Client: The target is excisionase from Agathobaculum butyriciproducens: MANKNKNNITPIWESPLLNVEEASDYFHIGVNKIRDLTNGDNNPYVLWIGTKRMIKRAKLEQYLLGSYSA

The starting minibinder is: SMSKTAIERLAKIIVDDLKEEEEKGESEEELEEEVERTLEEVEDLLEDEEDAEEFYEYLEEKIKKNPPKNGGRFLKVIKKMRKKWKKKQ

A model of the two together, with the target as the first chain:
């Protein structure tokens, strides 16, 4: 894996922000569902940087897990 | 704390976007407002003071070494936000 994405070698489980494909891989959820979960105004699981949809990994993970632990 | 490469990736995403938005012809005011908003959101992702200090250090260094068109203006905003964050600590 030579010289590909030099600044993107960070493992996805360590990254605070994931793109849609990375989030799909991390959560084992289809990309369309990731987009659905991160649509809408004031969505807490997304940070838009310009036009880029960046998923807040830890926040979405807490949502997917959190309500069942209470 | 976050790994150094995760912090560097975070800063790189911001810088790459600023350069991209400059090429689109966004006004200087819009770009400065976007930097402020983005930094406020990113601060919540930084796990501790050491991560935040490293993030701001790397961000400033990256802009100084390969400045976007509005690099000086972005550095002013970044330094303002860095000071603001330090006051909250």
């Amino acid at each position: 894996m030579a010289n590909k994405n030099k600044n993107n070698i960070t493992p996805i489980w360590e990254s605070p922000l994931l793109n849609v494909e990375e989030a799909s891989d991390y959560f084992h959820i289809g990309v369309n569902k990731i987009r659905d979960l991160t649509n809408g105004d004031n969505n807490p699981y997304v940070l838009w940087i310009g036009t880029k949809r960046m998923i807040k990994r830890a926040k979405l993970e807490q949502y997917l897990l959190g309500s069942y632990s209470a | 704390s976050m790994s150094k490469t995760a912090i560097e990736r975070l800063a790189k995403i911001i810088v790459d976007d600023l350069k991209e938005e400059e090429e689109k012809g966004e006004s200087e005011e819009e770009l400065e407002e976007e930097v402020e908003r983005t930094l406020e959101e990113v601060e919540d992702l930084l796990e501790d003071e050491e991560d935040a200090e490293e993030f701001y250090e790397y961000l400033e260094e990256k802009i100084k070494k390969n400045p976007p068109k509005n690099g000086g203006r972005f550095l002013k905003v970044i330094k303002k936000m860095r000071k603001k964050w330090k006051k909250k600590q």

Consultant: All structures and binding outcomes here are predictions from modeled complexes, not measurements.

Client: What does E to I at position 41 of the binder do?

Consultant: It is predicted to be strongly deleterious. E41, in helix 2, rests against target L47 and forms a salt bridge with target K56. Isoleucine cannot make that charge pair, but the mutant has no reliable modeled pose, so its contacts cannot tell us more.

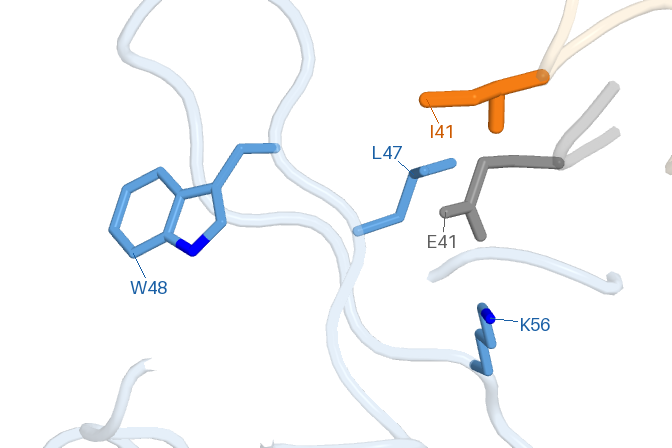
E to I at position 41 near target L47, W48 and K56, with the old side chain gray, the new one orange and target residues blue. Only one of the repeated predictions is pictured each time, with dashes for its possible hydrogen bonds; the discussion ignores those that don't recur across predictions.

Client: And E to G at position 41?

Consultant: This mutant is superior by the score and becomes the working design. G41 hydrogen-bonds to target K56 through its backbone, and binder D44 takes over the salt bridge. Binder T38 and R9 gain packing against target I49 and T10, respectively, though binder S3 loses its hydrogen bond to target E14. Since the original salt bridge is dispensable, isoleucine's problem may have been its branched bulk.

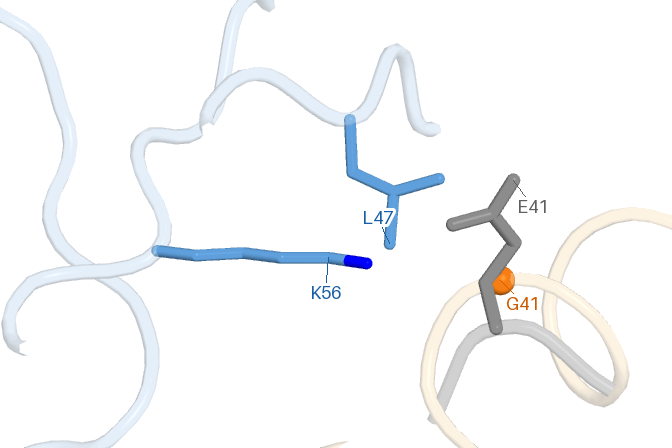
E to G at position 41, with target L47 and K56.

Client: What about A to K at position 6?

Consultant: The substitution is predicted to be deleterious. A6, in helix 1, only grazes target E14 and P16. Lysine brings a positive charge close to target R57, and repulsion is the likely cost.

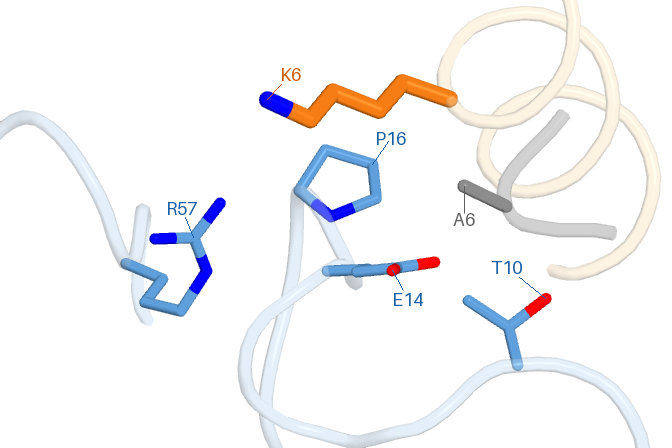
A to K at position 6, with target T10, E14, P16 and R57.

Client: How about E to D at position 21 with K to E at position 24?

Consultant: The pair is predicted to be neutral and is not kept. In helix 1, E21 brushes target G50 and T51, and K24 brushes T51. D21 still skims G50, while E24 has no stable contact. Binder E34 trades its hydrogen bond to G50 for packing, and binder D17 gains packing on target K52. This edge of the interface seems tolerant.

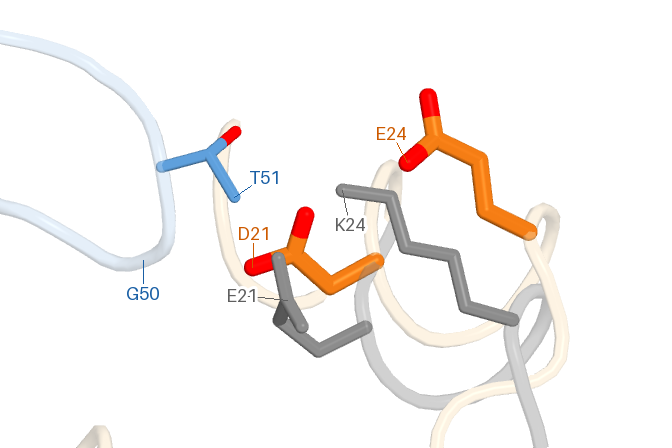
E to D at position 21 and K to E at position 24, with target G50 and T51.

Client: What happens with R to I at position 9?

Consultant: It is predicted to be beneficial, and the working design now carries I9 along with G41. R9, in helix 1, lies against target T10 and S15, hydrogen-bonds to S15 and pairs with target E22. Isoleucine gives up those polar bonds but covers target T10, E14, S15 and P16. Binder T5 also settles against E14, while binder E34 loses its hydrogen bond to target G50. Close nonpolar packing apparently outweighs the salt bridge here.

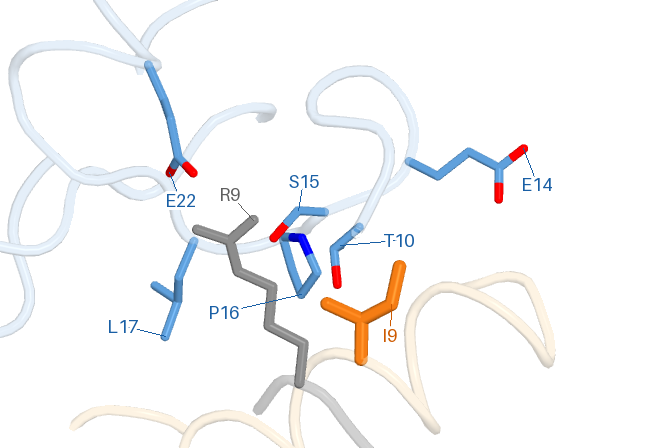
R to I at position 9, with target T10, E14, S15, P16, L17 and E22.

Client: And L to I at position 10?

Consultant: By the score, this mutant is far inferior. Both side chains reach from helix 1 to target P16 and L17, but their surroundings change. Binder M2 leaves P16, and binder T5 and I9 leave target E14, although binder A6, E34 and V42 gain contacts. Isoleucine branches closer to the backbone, which may shift how the helix sits.

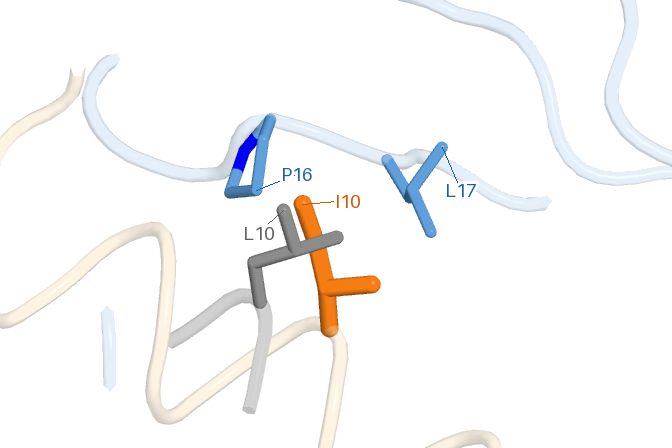
L to I at position 10, with target P16 and L17.

Client: What does I to P at position 9 do?

Consultant: The prediction is strongly deleterious. Proline keeps the contact with target T10 but loses E14, S15 and P16, and binder T5 also lets go of E14. Proline has less reach and lacks the backbone NH used in helical hydrogen bonding, so it may distort helix 1 as well.

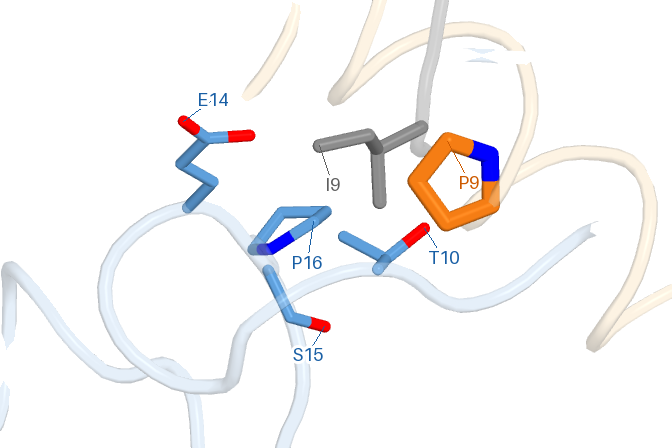
I to P at position 9, with target T10, E14, S15 and P16.

Client: How does L to F at position 39 fare?

Consultant: It is far inferior by the score. Neither residue at this helix 2 position makes a lasting target contact, yet neighboring binder T38 loses its packing on target I49. The larger ring may disturb the binder's own fold, though the contacts do not establish that.

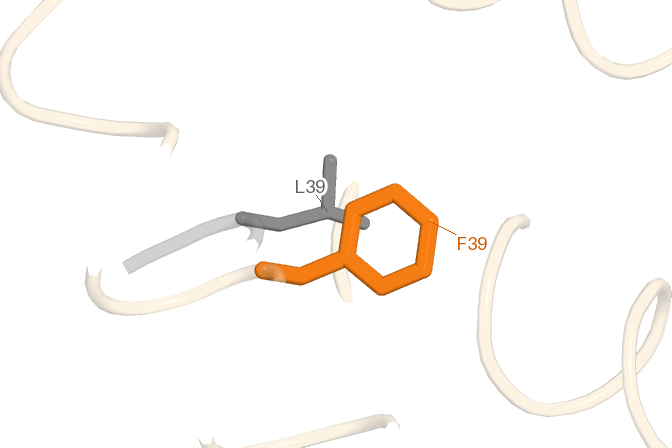
L to F at position 39, with no target residue close enough to draw.

Client: What about L to I at position 10 with D to N at position 17?

Consultant: Together they are predicted to be deleterious. I10 still meets target P16 and L17, with the same surrounding shifts as before. In helix 1, D17 lies against target I49 and forms a salt bridge with target K52. N17 packs against both and hydrogen-bonds to K52. The setback is smaller than with I10 alone, so asparagine may partly compensate, but its effect alone is unknown.

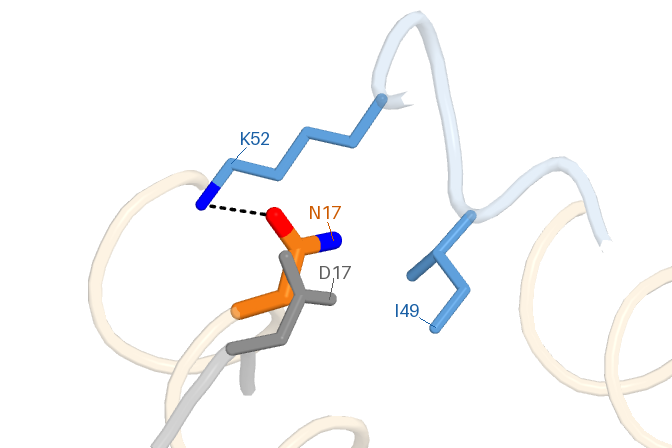
D to N at position 17, with target I49 and K52.

Client: And I to M at position 13 with E to D at position 34?

Consultant: This combination is predicted to be strongly deleterious. I13, in helix 1, lightly touches target S15, L17 and I49, whereas the longer methionine presses against target L17 and M54. In helix 2, E34 skims target I49 and G50, but the shorter aspartate makes no stable contact. Binder I9, L10 and T38 lose their contacts with target E14, P16 and I49, respectively. The new packing may displace more useful contacts, but neither substitution can be blamed alone.

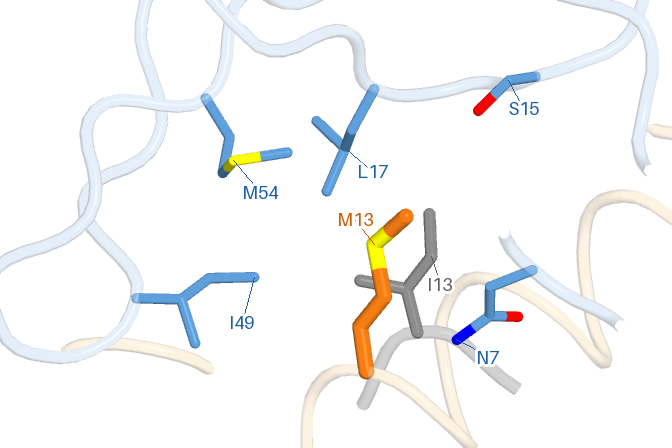
I to M at position 13, with target N7, S15, L17, I49 and M54.

Client: What does D to E at position 17 give?

Consultant: The prediction is neutral, so D17 stays. Glutamate preserves the contact with target I49 and the salt bridge with target K52, and adds packing on K52. Binder E34 regains its hydrogen bond to target G50, while binder T5 loses target E14. Either acid seems able to reach the flexible lysine.

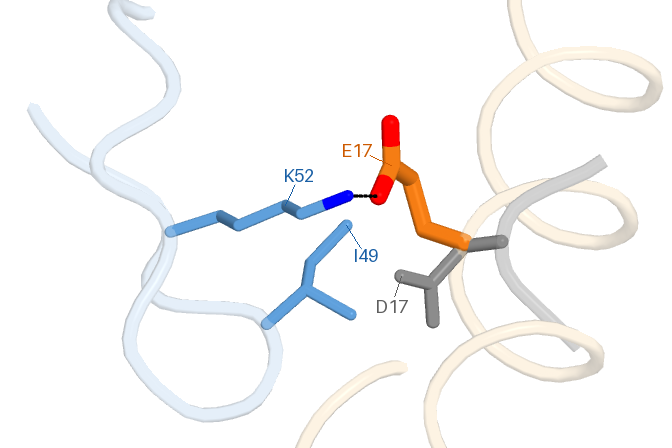
D to E at position 17, with target I49 and K52.

Client: How about M to V at position 2?

Consultant: The mutant is inferior by the score. M2, in the binder's N-terminal loop, lies against target P16. Valine, probably too short, holds no steady contact, and new packing of binder A6 on P16 apparently does not make up for it.

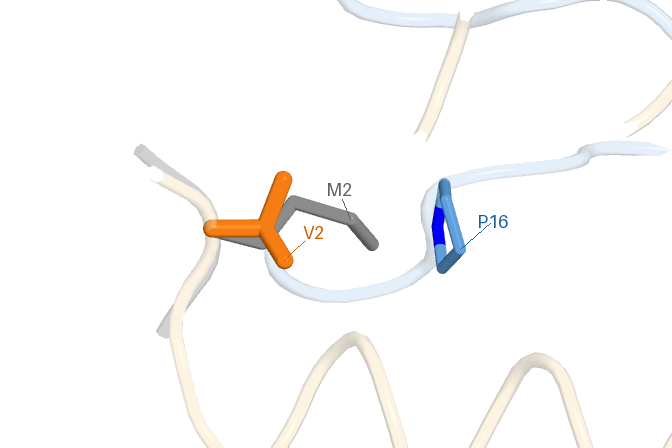
M to V at position 2, with target P16.

Client: What happens with A to G at position 6 and L to I at position 31?

Consultant: The pair is predicted to be beneficial, and both substitutions join the working design. G6 grazes target E14 and P16 as alanine did, and position 31, in helix 2, has no lasting target contact either way. However, binder S3 recovers its hydrogen bond to E14, and binder I9 extends onto target P11. Helix 1 may sit more snugly, but the credit cannot be assigned to either substitution.

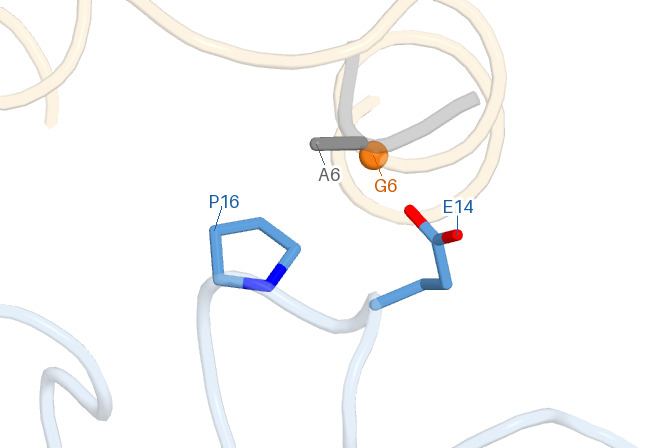
A to G at position 6, with target E14 and P16.

Client: And I to V at position 14?

Consultant: It is inferior by the score. Neither side chain in helix 1 engages the target steadily. Even so, binder D17 loses its salt bridge to target K52, G41 its hydrogen bond to target K56, and D44 its packing on target K59, while binder E34 regains its bond to target G50. The smaller valine may loosen the internal packing that positions both helices.

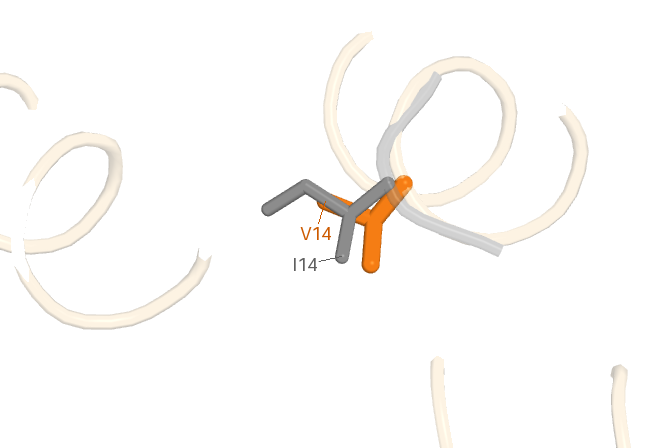
I to V at position 14, with no target residue close enough to draw.

Client: What about I to S at position 13 with V to T at position 42?

Consultant: By the score, this mutant is far inferior. Serine keeps a faint touch on target I49 but loses those isoleucine made with target S15 and L17. In helix 2, T42 skims target L47 as valine did. Binder S3 and T5 lose target E14, and binder I9 loses target P11, despite new contacts with target T10 and G50. Both substitutions put hydroxyl groups near nonpolar target residues, a plausible cost, though their effects are not separated.

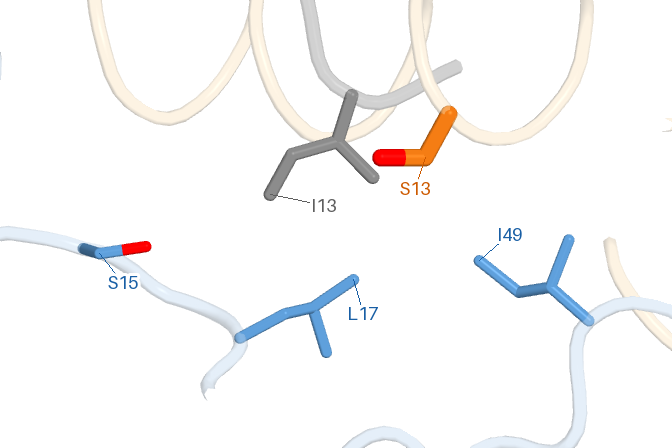
I to S at position 13, with target S15, L17 and I49.

Client: What does K to E at position 84 do?

Consultant: It is predicted to be neutral and is not carried forward. Neither residue at this helix 4 position has a stable target contact, and the charge reversal leaves the interface unchanged.

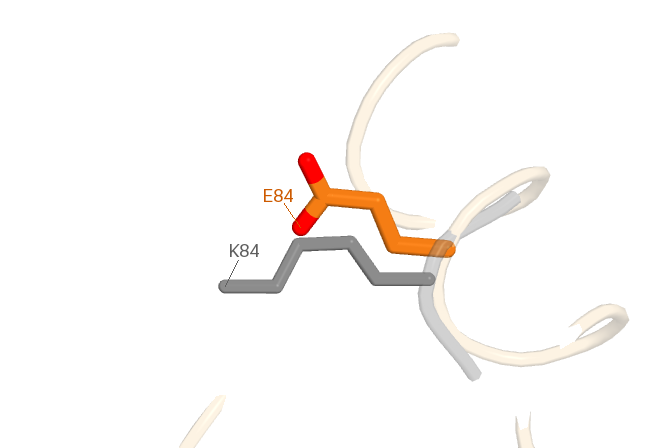
K to E at position 84, with no target residue close enough to draw.

Client: And I to L at position 9 with T to M at position 38?

Consultant: These are predicted to be deleterious together. Leucine retains target T10, P11 and S15 but loses E14 and P16. M38, in helix 2, rests on target I49 as threonine did. Binder I13 and E34 gain contacts, but binder D17 loses its salt bridge with target K52. Leucine's shape may suit the patch less well, although methionine could also be responsible.

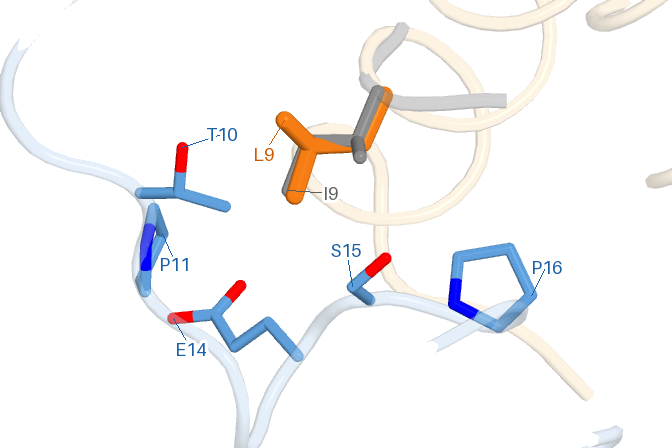
I to L at position 9, with target T10, P11, E14, S15 and P16.

Client: Which design is best overall?

Consultant: The working design with G6, I9, I31 and G41 is far superior to the start by the score, and its interface is modeled with confidence. Its sequence is: SMSKTGIEILAKIIVDDLKEEEEKGESEEEIEEEVERTLEGVEDLLEDEEDAEEFYEYLEEKIKKNPPKNGGRFLKVIKKMRKKWKKKQ

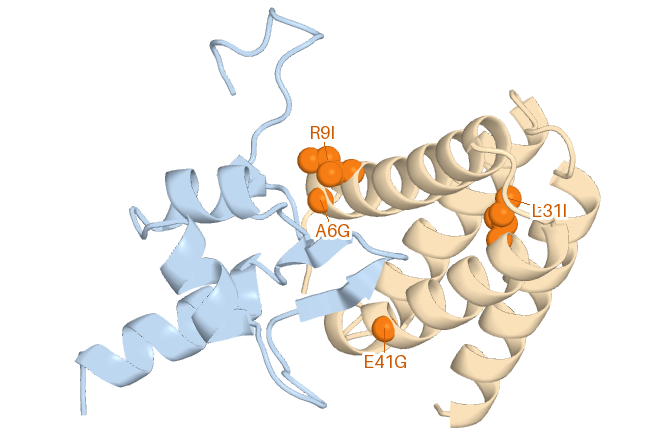
The final complex, with the target pale blue, the binder pale orange and side chains that differ from the start as orange spheres.

Client: What does this target want from a binder?

Consultant: The predictions favor well-fitted nonpolar side chains over the target's T10 to L17 stretch: methionine at binder position 2, isoleucine at 9 and leucine at 10, supported by S3 and T5 at target E14. Around target I49, the best design keeps binder I13, E34 and T38, with L45 against target L17 and K56.

Acidic binder residues meet the target's lysines: D or E at 17 and E20 for K52, and D44 for K56 and K59. Glycine is favored at 41, where the backbone can bond to K56. Position 6 seems best kept small, although glycine's benefit there is only seen alongside I31.

The predictions argue against lysine at 6, near target R57, and against valine at 2, proline at 9 and isoleucine at 10 or 41. They also disfavor shrinking binder I14 or enlarging L39, which make no steady target contact but probably hold the interface helices in place.